The surface that this antibody Fv covered on eukaryotic translation initiation factor 3 subunit M (eIF3m) of Schizosaccharomyces pombe was largely helical and rich in acidic and other polar side chains, with a small contribution from loops.

Target sequence: DDEQSFAFLLEAVKMDNSTADEAVRELVQRAVNSPKYFFFDDIVTLPPVQQLEQSTLQLLGILSGGMTDDYVSWVAENHAHCQHQKFDEDAIARKMKLLTIASLATQAPNNTLSYGDVAKSLKIDENEVELWIIDVIRAGLVEGRMSQLTKTLSIHRSSY

Starting binder: VH: EVTLKESGPALVKPTQTLTLTCTFSGFSLSDRGVAVGWIRQPPGKALEWLAIIYWNDDKWYNPSLKNRLTISKDTSKNQVVLTMTNMDPVDTATYYCARLDLGYMDVWGQGTMVTVSS VL: DIQMTQSPSSLSASVGDRVTITCLASEDIFSYLAWYQQKPGKAPKLLIYAASSLQSGVPSRFSGSGSGTDYTLTISSLQPEDFATYYCQQSAAIPRTFGGGTKVEIK

Modelled complex:
Amino acid sequence: DDEQSFAFLLEAVKMDNSTADEAVRELVQRAVNSPKYFFFDDIVTLPPVQQLEQSTLQLLGILSGGMTDDYVSWVAENHAHCQHQKFDEDAIARKMKLLTIASLATQAPNNTLSYGDVAKSLKIDENEVELWIIDVIRAGLVEGRMSQLTKTLSIHRSSY
Amino acid sequence: EVTLKESGPALVKPTQTLTLTCTFSGFSLSDRGVAVGWIRQPPGKALEWLAIIYWNDDKWYNPSLKNRLTISKDTSKNQVVLTMTNMDPVDTATYYCARLDLGYMDVWGQGTMVTVSS
Amino acid sequence: DIQMTQSPSSLSASVGDRVTITCLASEDIFSYLAWYQQKPGKAPKLLIYAASSLQSGVPSRFSGSGSGTDYTLTISSLQPEDFATYYCQQSAAIPRTFGGGTKVEIK
């Protein structure tokens, strides 16, 4: 299945620094497009990945430590690159919103993340925030409890 | 209200370096996702994109001019500076700065005319 | 570079006419296209972004359409204030490139 195939490909590239360019690009394409893959430090540090063109390396850096606005800036100048590499801009945009919430949750003082802060960081209406929080919890990146009364997420665990 | 204004010399001699400053208000380059770009228009001709600088200091240049252009910002002064080396009469144009929002130039300055001649 | 070819280069029309301006890209630009209006002596003004999205404050008589390499700006009922030159611009690839412009004159 796709998860086992991806895991095999990732391990093959980890073990062989001379992995063929085609396989390295397939790994990157599958990782950036996957709705289930979030931990890009494992990919960006691979020596054969580091030989890819600057635009791809910039994207991987954003996925490993950036926020939604970093992606918005990058994609605005890299639409044709995404098309040529078969990077799904919308899938990556969704992933970046989830990663941004996970990052905010890890940094939240008193383990409390306000809906206002999420809305500001994602550039969305506050009334959309709960749907995104549900998605980030379903992705396994954050555990916590929402309160519409206080418009906050109380964080129990963040794995990002 | 968002505004941008270009300033710099109206006349430059061939081979000199042009320095243009874009001063803006109503937004800040400390705001995530924001960028300022430079565009020029020779008299009676089409617009030509020159360079863009993002809040995170990402810089993008027109490849045909990349060895002649430098873009920088001073966030505390709300300024973006474009430097263009080795000016030639063909570089005579009106130079505009503009804010980029979501990748599109949504607010433009009024422009400044730069003439390159002996 | 992606070449943007606008047609016509100029046109004359009467108030109330439907005006169409076309922009052809030398390769697919995936709807990363904007339309600008420029009046004499003034800076361009953004009308349409993302091929078909109307910029805030722009009258609804302006609309954009198209995909792939072929894009169109339509003014459904030309007004006296629409006398201007119109430019398309692609933002799919560096360098961002503009069309040559279409000058719209009122009869």
């Amino acid at each position: 299945d796709d998860e086992q195939s991806f895991a095999f490909l990732l391990e093959a590239v980890k073990m062989d620094n001379s992995t063929a360019d085609e396989a390295v690009r397939e790994l990157v394409q599958r990782a950036v497009n996957s709705p289930k893959y979030f931990f890009f430090d494992d990919i960006v540090t691979l020596p054969p990945v580091q030989q890819l063109e600057q635009s791809t390396l910039q994207l991987l850096g954003i996925l490993s430590g950036g926020m939604t606005d970093d992606y918005v800036s990058w994609v605005a100048e890299n639409h044709a690159h995404c098309q040529h590499q078969k990077f799904d801009e919308d899938a990556i945009a969704r992933k970046m919103k989830l990663l941004t919430i996970a990052s905010l949750a890890t940094q939240a003082p008193n383990n409390t993340l306000s809906y206002g802060d999420v809305a500001k960081s994602l550039k969305i209406d506050e009334n959309e925030v709960e749907l995104w929080i549900i998605d980030v919890i379903r992705a396994g990146l954050v555990e916590g409890r929402m309160s519409q009364l206080t418009k906050t997420l109380s964080i129990h665990r963040s794995s990002y | 209200e968002v505004t941008l204004k270009e300033s710099g010399p109206a006349l430059v001699k061939p081979t000199q370096t042009l320095t243009l400053t874009c001063t803006f208000s109503g937004f800040s380059l400390s705001d995530r996702g924001v960028a300022v770009g430079w565009i020029r228009q020779p008299p009676g001709k089409a617009l030509e994109w020159l360079a863009i600088i993002y809040w995170n200091d990402d810089k993008w240049y027109n490849p045909s001019l990349k060895n002649r252009l430098t873009i920088s910002k001073d966030t505390s002064k709300n300024q973006v500076v474009l430097t263009m080396t080795n000016m030639d009469p063909v570089d005579t144009a009106t130079y505009y700065c503009a804010r980029l929002d979501l990748g599109y130039m949504d607010v433009w300055g009024q422009g400044t005319m730069v003439t390159v001649s002996s | 570079d992606i070449q943007m070819t606008q047609s016509p280069s100029s046109l004359s029309a009467s108030v109330g006419d439907r005006v169409t301006i076309t922009c052809l890209a030398s390769e697919d630009i995936f709807s990363y296209l904007a339309w600008y209006q420029q009046k004499p002596g003034k800076a361009p003004k953004l009308l349409i972004y993302a091929a078909s999205s109307l910029q805030s404050g722009v009258p609804s008589r302006f609309s954009g359409s198209g995909s792939g390499t072929d894009y169109t700006l339509t003014i459904s009922s030309l007004q006296p204030e629409d006398f201007a030159t119109y430019y398309c611009q692609q933002s799919a690839a560096i360098p961002r490139t503009f069309g040559g412009g279409t000058k719209v004159e009122i009869k």

All structures and outcomes described here came from computation, and none from experiment. Residues are numbered sequentially along each chain, and those of the binder are marked heavy or light.

In the starting model, heavy Arg32 and Trp55 lay against target Asp69 and Asp70. Heavy Tyr54, heavy Trp60 and light Arg96 converged on target Glu77, the arginine forming a salt bridge. The light chain also met target His79, Ala80, Gln83 and Glu89.

Round 1 combined heavy Trp60→His + light Phe30→Thr. The tryptophan had rested against target Gln58 and Glu77, and the phenylalanine against target Gln83. The variant was predicted to bind far more loosely than the starting design, which remained the running best. It could not be placed reliably on the target. Shrinking two aromatic side chains may have removed needed packing, but their effects could not be separated.

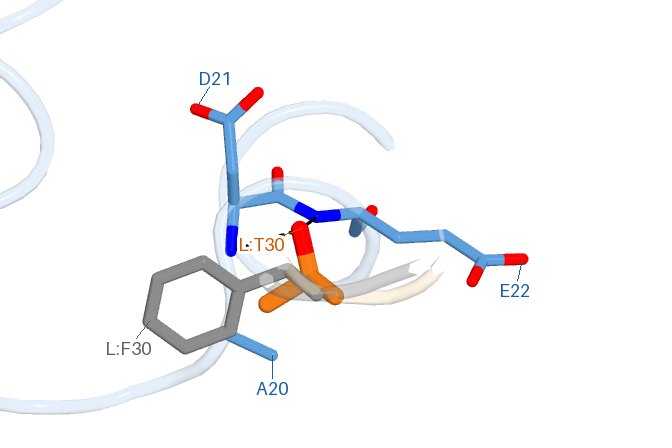
Light Phe30→Thr near target Ala20, Asp21 and Glu22, with the previous binder overlaid on the new pose, the old side chain gray, the new one orange and target residues blue. These views use one predicted model apiece and draw its polar contacts as dashes; the text goes by what most predictions agree on, which may be fewer bonds.

Round 2 paired heavy Ile52→Arg + heavy Trp55→Thr. The isoleucine had only grazed target Glu77, whereas the tryptophan had covered target Asp69, Asp70 and Ser73. Once both changes were introduced, the design became a much weaker binder in the prediction, and they were dropped. No dependable pose emerged. Either losing the broad indole or crowding a long arginine into the interface could have been responsible.

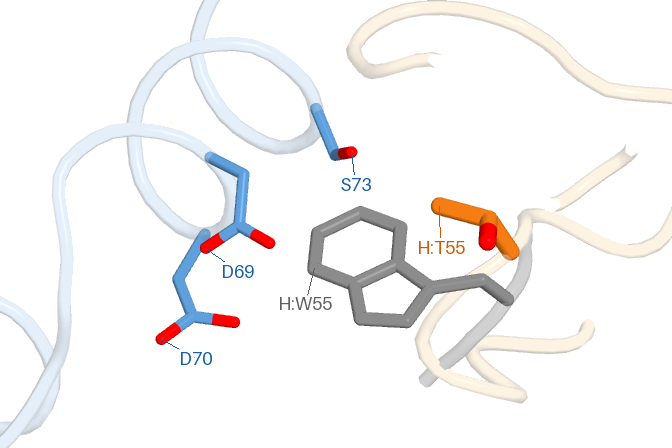
Heavy Trp55→Thr with target Asp69, Asp70 and Ser73.

Round 3 introduced heavy Trp60→Lys + light Ile94→Tyr. The tryptophan had contacted target Gln58 and Glu77, and the isoleucine had just reached the latter. Checked in silico, the pair looked like a severe downgrade and was set aside. Its binding geometry was too uncertain to interpret. Offering a positive charge near the glutamate was apparently not enough, at least alongside a bulkier residue at light position 94.

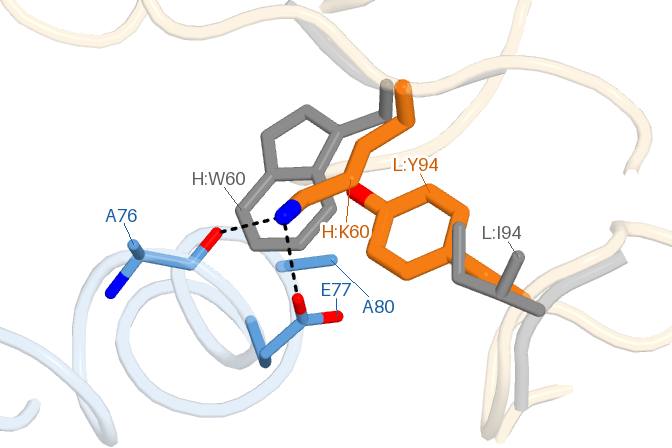
Heavy Trp60→Lys + light Ile94→Tyr near target Ala76, Glu77 and Ala80, with the previous binder overlaid on the new pose.

Round 4 tested heavy Trp60→Tyr + light Phe30→Tyr, again replacing the indole beside target Gln58 and Glu77 and the phenyl ring beside target Gln83. Following these changes, the binder was predicted to bind much more strongly, and it became the running best. Heavy Tyr60 kept the contact with Glu77 but not Gln58, and light Tyr30 still lay on Gln83. Heavy Trp55 exchanged its packing against target Ser73 for a hydrogen bond. Tyrosine may suit this polar surface by combining a flat ring with a hydroxyl, though neither change could be credited alone.

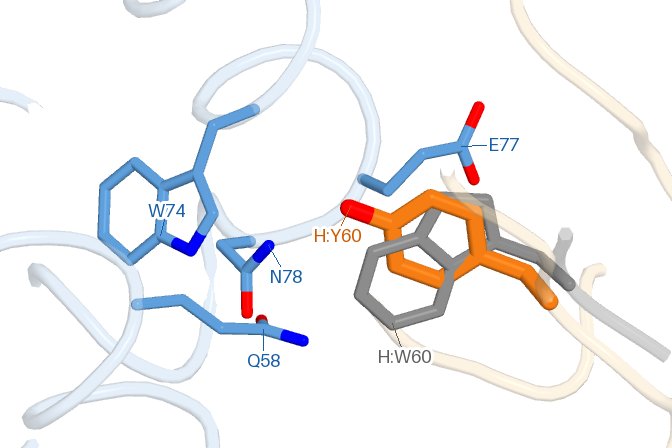
Heavy Trp60→Tyr with target Gln58, Trp74, Glu77 and Asn78.

Round 5 made the single change light Tyr30→Glu, at the ring resting on target Gln83. By computation, the variant was likely far looser than the running best, so the tyrosine stayed. The model gave no trustworthy placement. A carboxylate lacks the ring's packing surface and may also have been repelled by the acidic target.

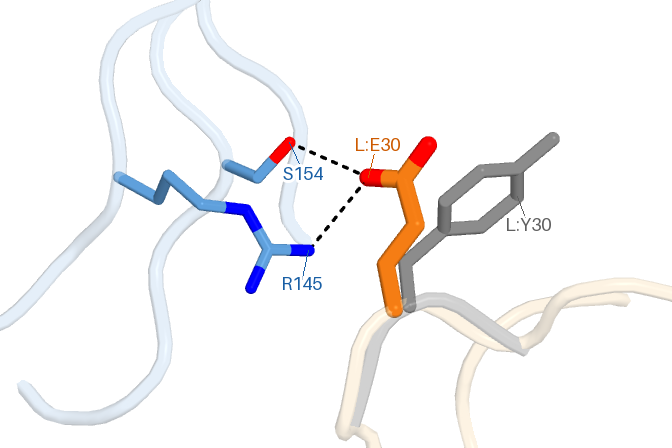
Light Tyr30→Glu near target Arg145 and Ser154, with the previous binder overlaid on the new pose.

Round 6 examined heavy Tyr54→Met. The tyrosine had lain against target Ser73 and Glu77 and hydrogen-bonded to the glutamate. With methionine in place, predicted binding became far weaker, and the change was discarded. New contacts could not be assigned with confidence. A flexible thioether probably replaced neither the rigid ring nor its hydrogen-bond donor.

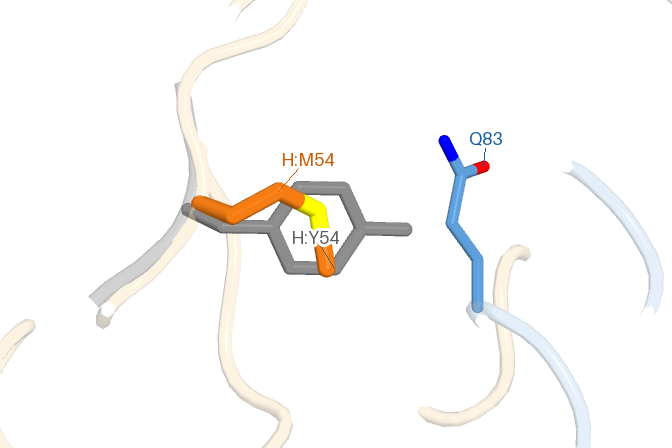
Heavy Tyr54→Met near target Gln83, with the previous binder overlaid on the new pose.

Round 7 turned to light Tyr32→Phe. This tyrosine had packed against target His79 and hydrogen-bonded to both His79 and Glu89. In silico the change looked like a large downgrade, and it was not kept. The complex had no well-defined pose. Loss of the hydroxyl's bonds was the obvious suspect, but one substitution could not establish that they were required.

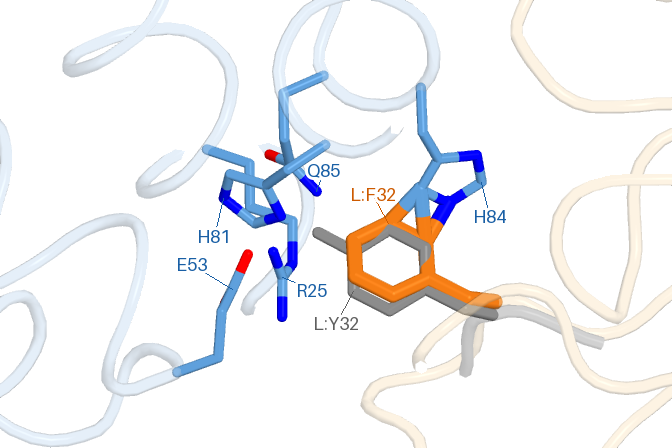
Light Tyr32→Phe near target Arg25, Glu53, His81, His84 and Gln85, with the previous binder overlaid on the new pose.

Round 8 tried heavy Ile52→Asn, where the isoleucine had made only glancing contact with target Glu77. After this change the binder was expected to bind more strongly, and it became the running best. Heavy Asn52 hydrogen-bonded to Glu77, and light Arg96 gained a hydrogen bond to the backbone of target Ala76. A compact amide was plausibly a better neighbor for the carboxylate than a hydrocarbon had been.

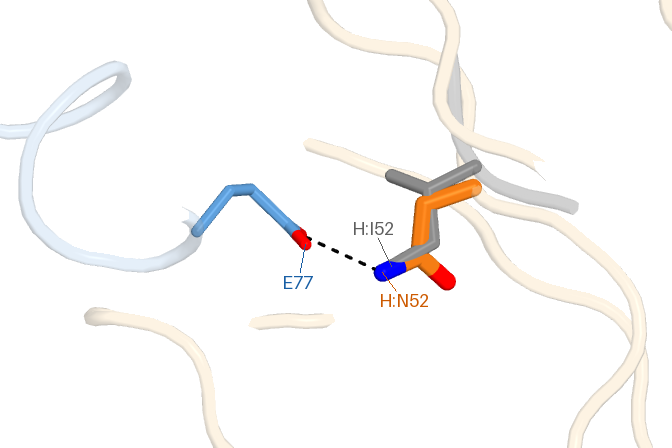
Heavy Ile52→Asn with target Glu77.

Round 9 introduced light Ala92→Val. The alanine had shared a backbone-to-backbone hydrogen bond with target Ala80. Predicted binding was on par with the running best, which was retained. Valine preserved that bond and added packing against target His79 and Ala80, while heavy Arg32 picked up contact with target Met67. The extra contact seemed to be worth little.

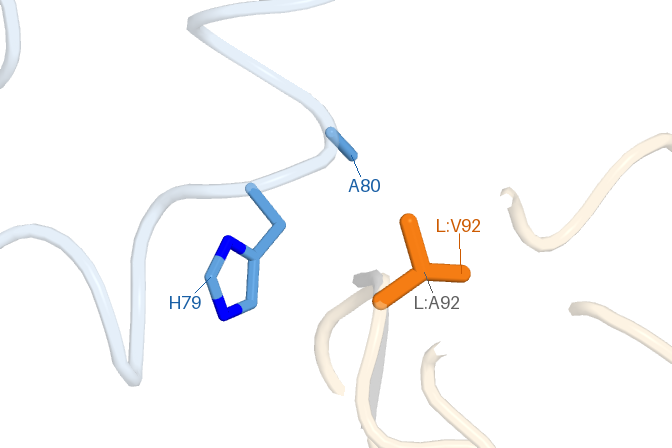
Light Ala92→Val with target His79 and Ala80.

Round 10 tested heavy Leu102→Tyr in the third heavy-chain binding loop, where leucine had brushed target Val72 and Ala76. Once tyrosine was introduced, the modelled binder became neither tighter nor weaker, and leucine stayed. The ring settled against Val72, suggesting room for a larger residue but little reward for it.

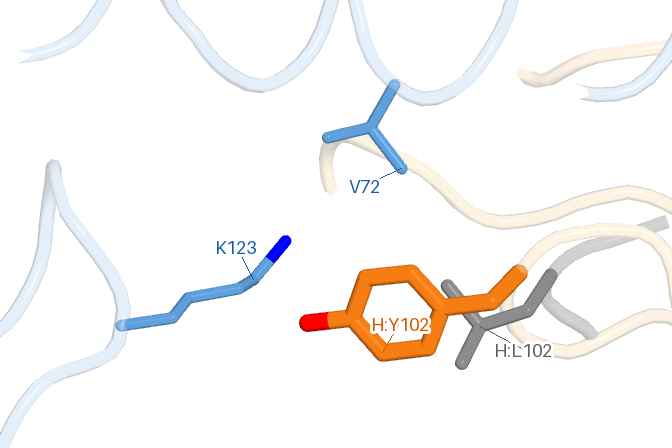
Heavy Leu102→Tyr with target Val72 and Lys123.

Round 11 made the change light Ala92→Asn, returning to the residue whose backbone bonded to target Ala80. Checked computationally, it looked like an upgrade and became the running best. Asparagine kept the backbone bond and added a hydrogen bond to target Gln83, although light Arg96 lost its bond to target Ala76. Since valine had brought no gain, a polar partner for Gln83 probably mattered more than added bulk.

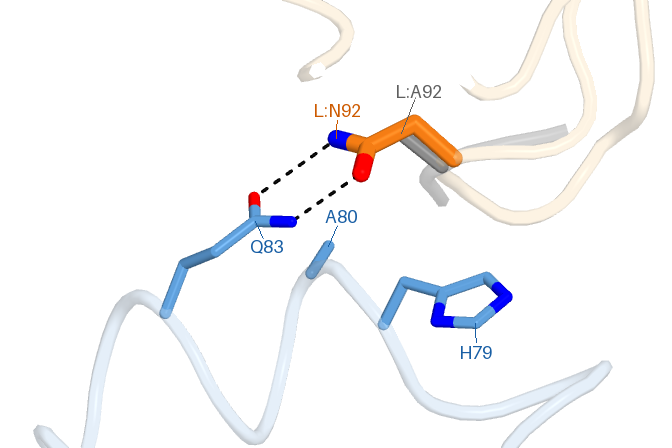
Light Ala92→Asn with target His79, Ala80 and Gln83.

Round 12 examined heavy Arg32→His. The arginine had leaned on target Asp69, formed salt bridges with Asp69 and Asp70, and made a backbone hydrogen bond to target Lys123. Following the change, the binder was predicted to bind about as strongly as before, and arginine was retained. Histidine preserved the packing and the backbone bond without the salt bridges. Those charge pairs may have added little, as often happens where water competes for them.

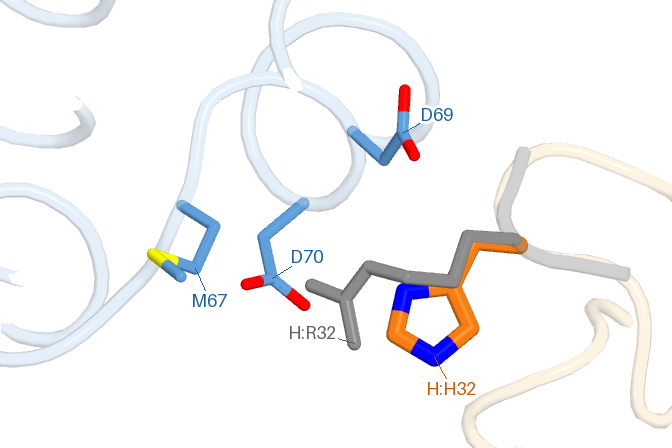
Heavy Arg32→His with target Met67, Asp69 and Asp70.

Round 13 tried light Tyr32→Val, replacing the ring that touched target His79 and the hydroxyl that bonded to His79 and Glu89. The computed result was roughly level with the running best, which kept its tyrosine. Valine still packed against His79 but made neither hydrogen bond. Those bonds therefore appeared dispensable, and the contacts did not explain why phenylalanine had fared so much worse.

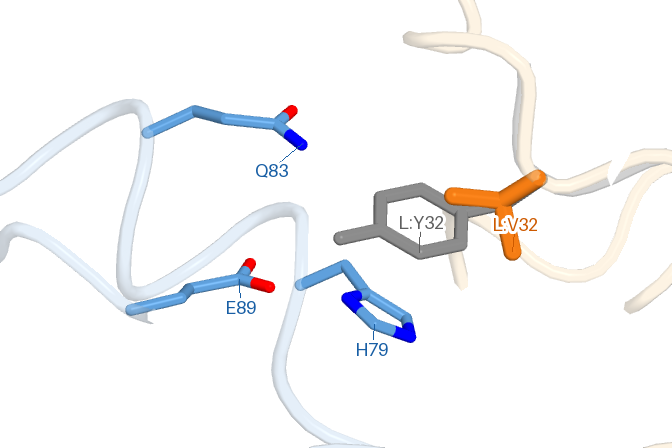
Light Tyr32→Val with target His79, Gln83 and Glu89.

Round 14 combined heavy Gly33→Asn + heavy Tyr54→Ser. The glycine had lightly touched target Asp69, Ser73 and Lys123, while the tyrosine had covered target Ser73 and Glu77 and hydrogen-bonded to the latter. With both changes introduced, the design became a far weaker binder by prediction, and the pair was dropped. No reliable arrangement was found. Loss of the tyrosine would fit the methionine result, but a side chain in place of glycine could also have crowded the interface.

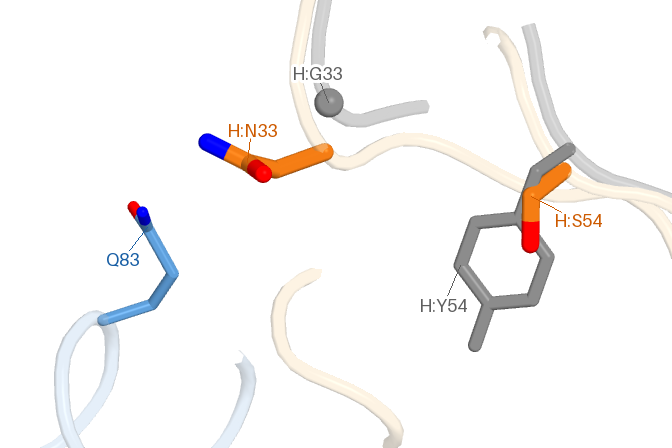
Heavy Gly33→Asn + heavy Tyr54→Ser near target Gln83, with the previous binder overlaid on the new pose.

The best design overall was that of round 11, carrying heavy Ile52→Asn + heavy Trp60→Tyr + light Phe30→Tyr + light Ala92→Asn. Its interface was modelled with confidence, and its predicted binding was far better than that of the start.

Final binder: VH: EVTLKESGPALVKPTQTLTLTCTFSGFSLSDRGVAVGWIRQPPGKALEWLANIYWNDDKYYNPSLKNRLTISKDTSKNQVVLTMTNMDPVDTATYYCARLDLGYMDVWGQGTMVTVSS VL: DIQMTQSPSSLSASVGDRVTITCLASEDIYSYLAWYQQKPGKAPKLLIYAASSLQSGVPSRFSGSGSGTDYTLTISSLQPEDFATYYCQQSNAIPRTFGGGTKVEIK

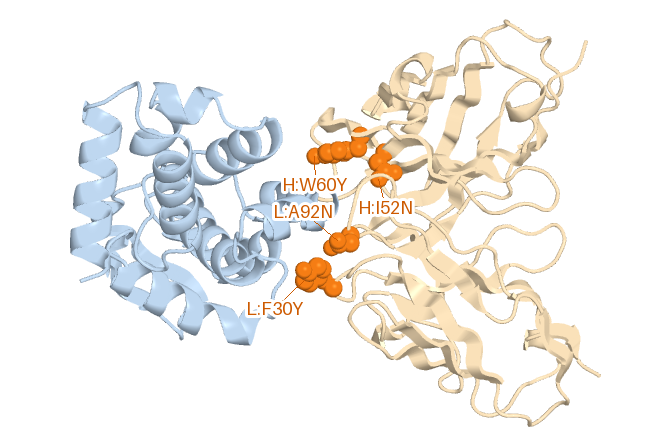
The whole final complex, with the target pale blue, the binder pale orange and the side chains that differ from the start as orange spheres.

Taken together, the predictions favored aromatic packing combined with well-placed hydrogen bonds. Target Glu77 was the focus, best served by asparagine at heavy 52 and tyrosines at heavy 54 and 60, alongside light Arg96, which was never varied. Target Gln83 was best matched by tyrosine at light 30 and asparagine at light 92. Tryptophan at heavy 55 covered target Asp69 and Asp70 and bonded to Ser73, though its contribution was not isolated.

The predictions were indifferent to valine in place of alanine at light 92, to a larger ring-bearing residue at heavy 102 and to the salt bridges of heavy 32. They disfavored methionine at heavy 54, an acid at light 30, and phenylalanine, though not valine, at light 32. Every variant that put a smaller or charged side chain in place of the aromatic at heavy 54, 55 or 60 or light 30 was predicted to bind far more weakly, although several of those changes were tested only in pairs.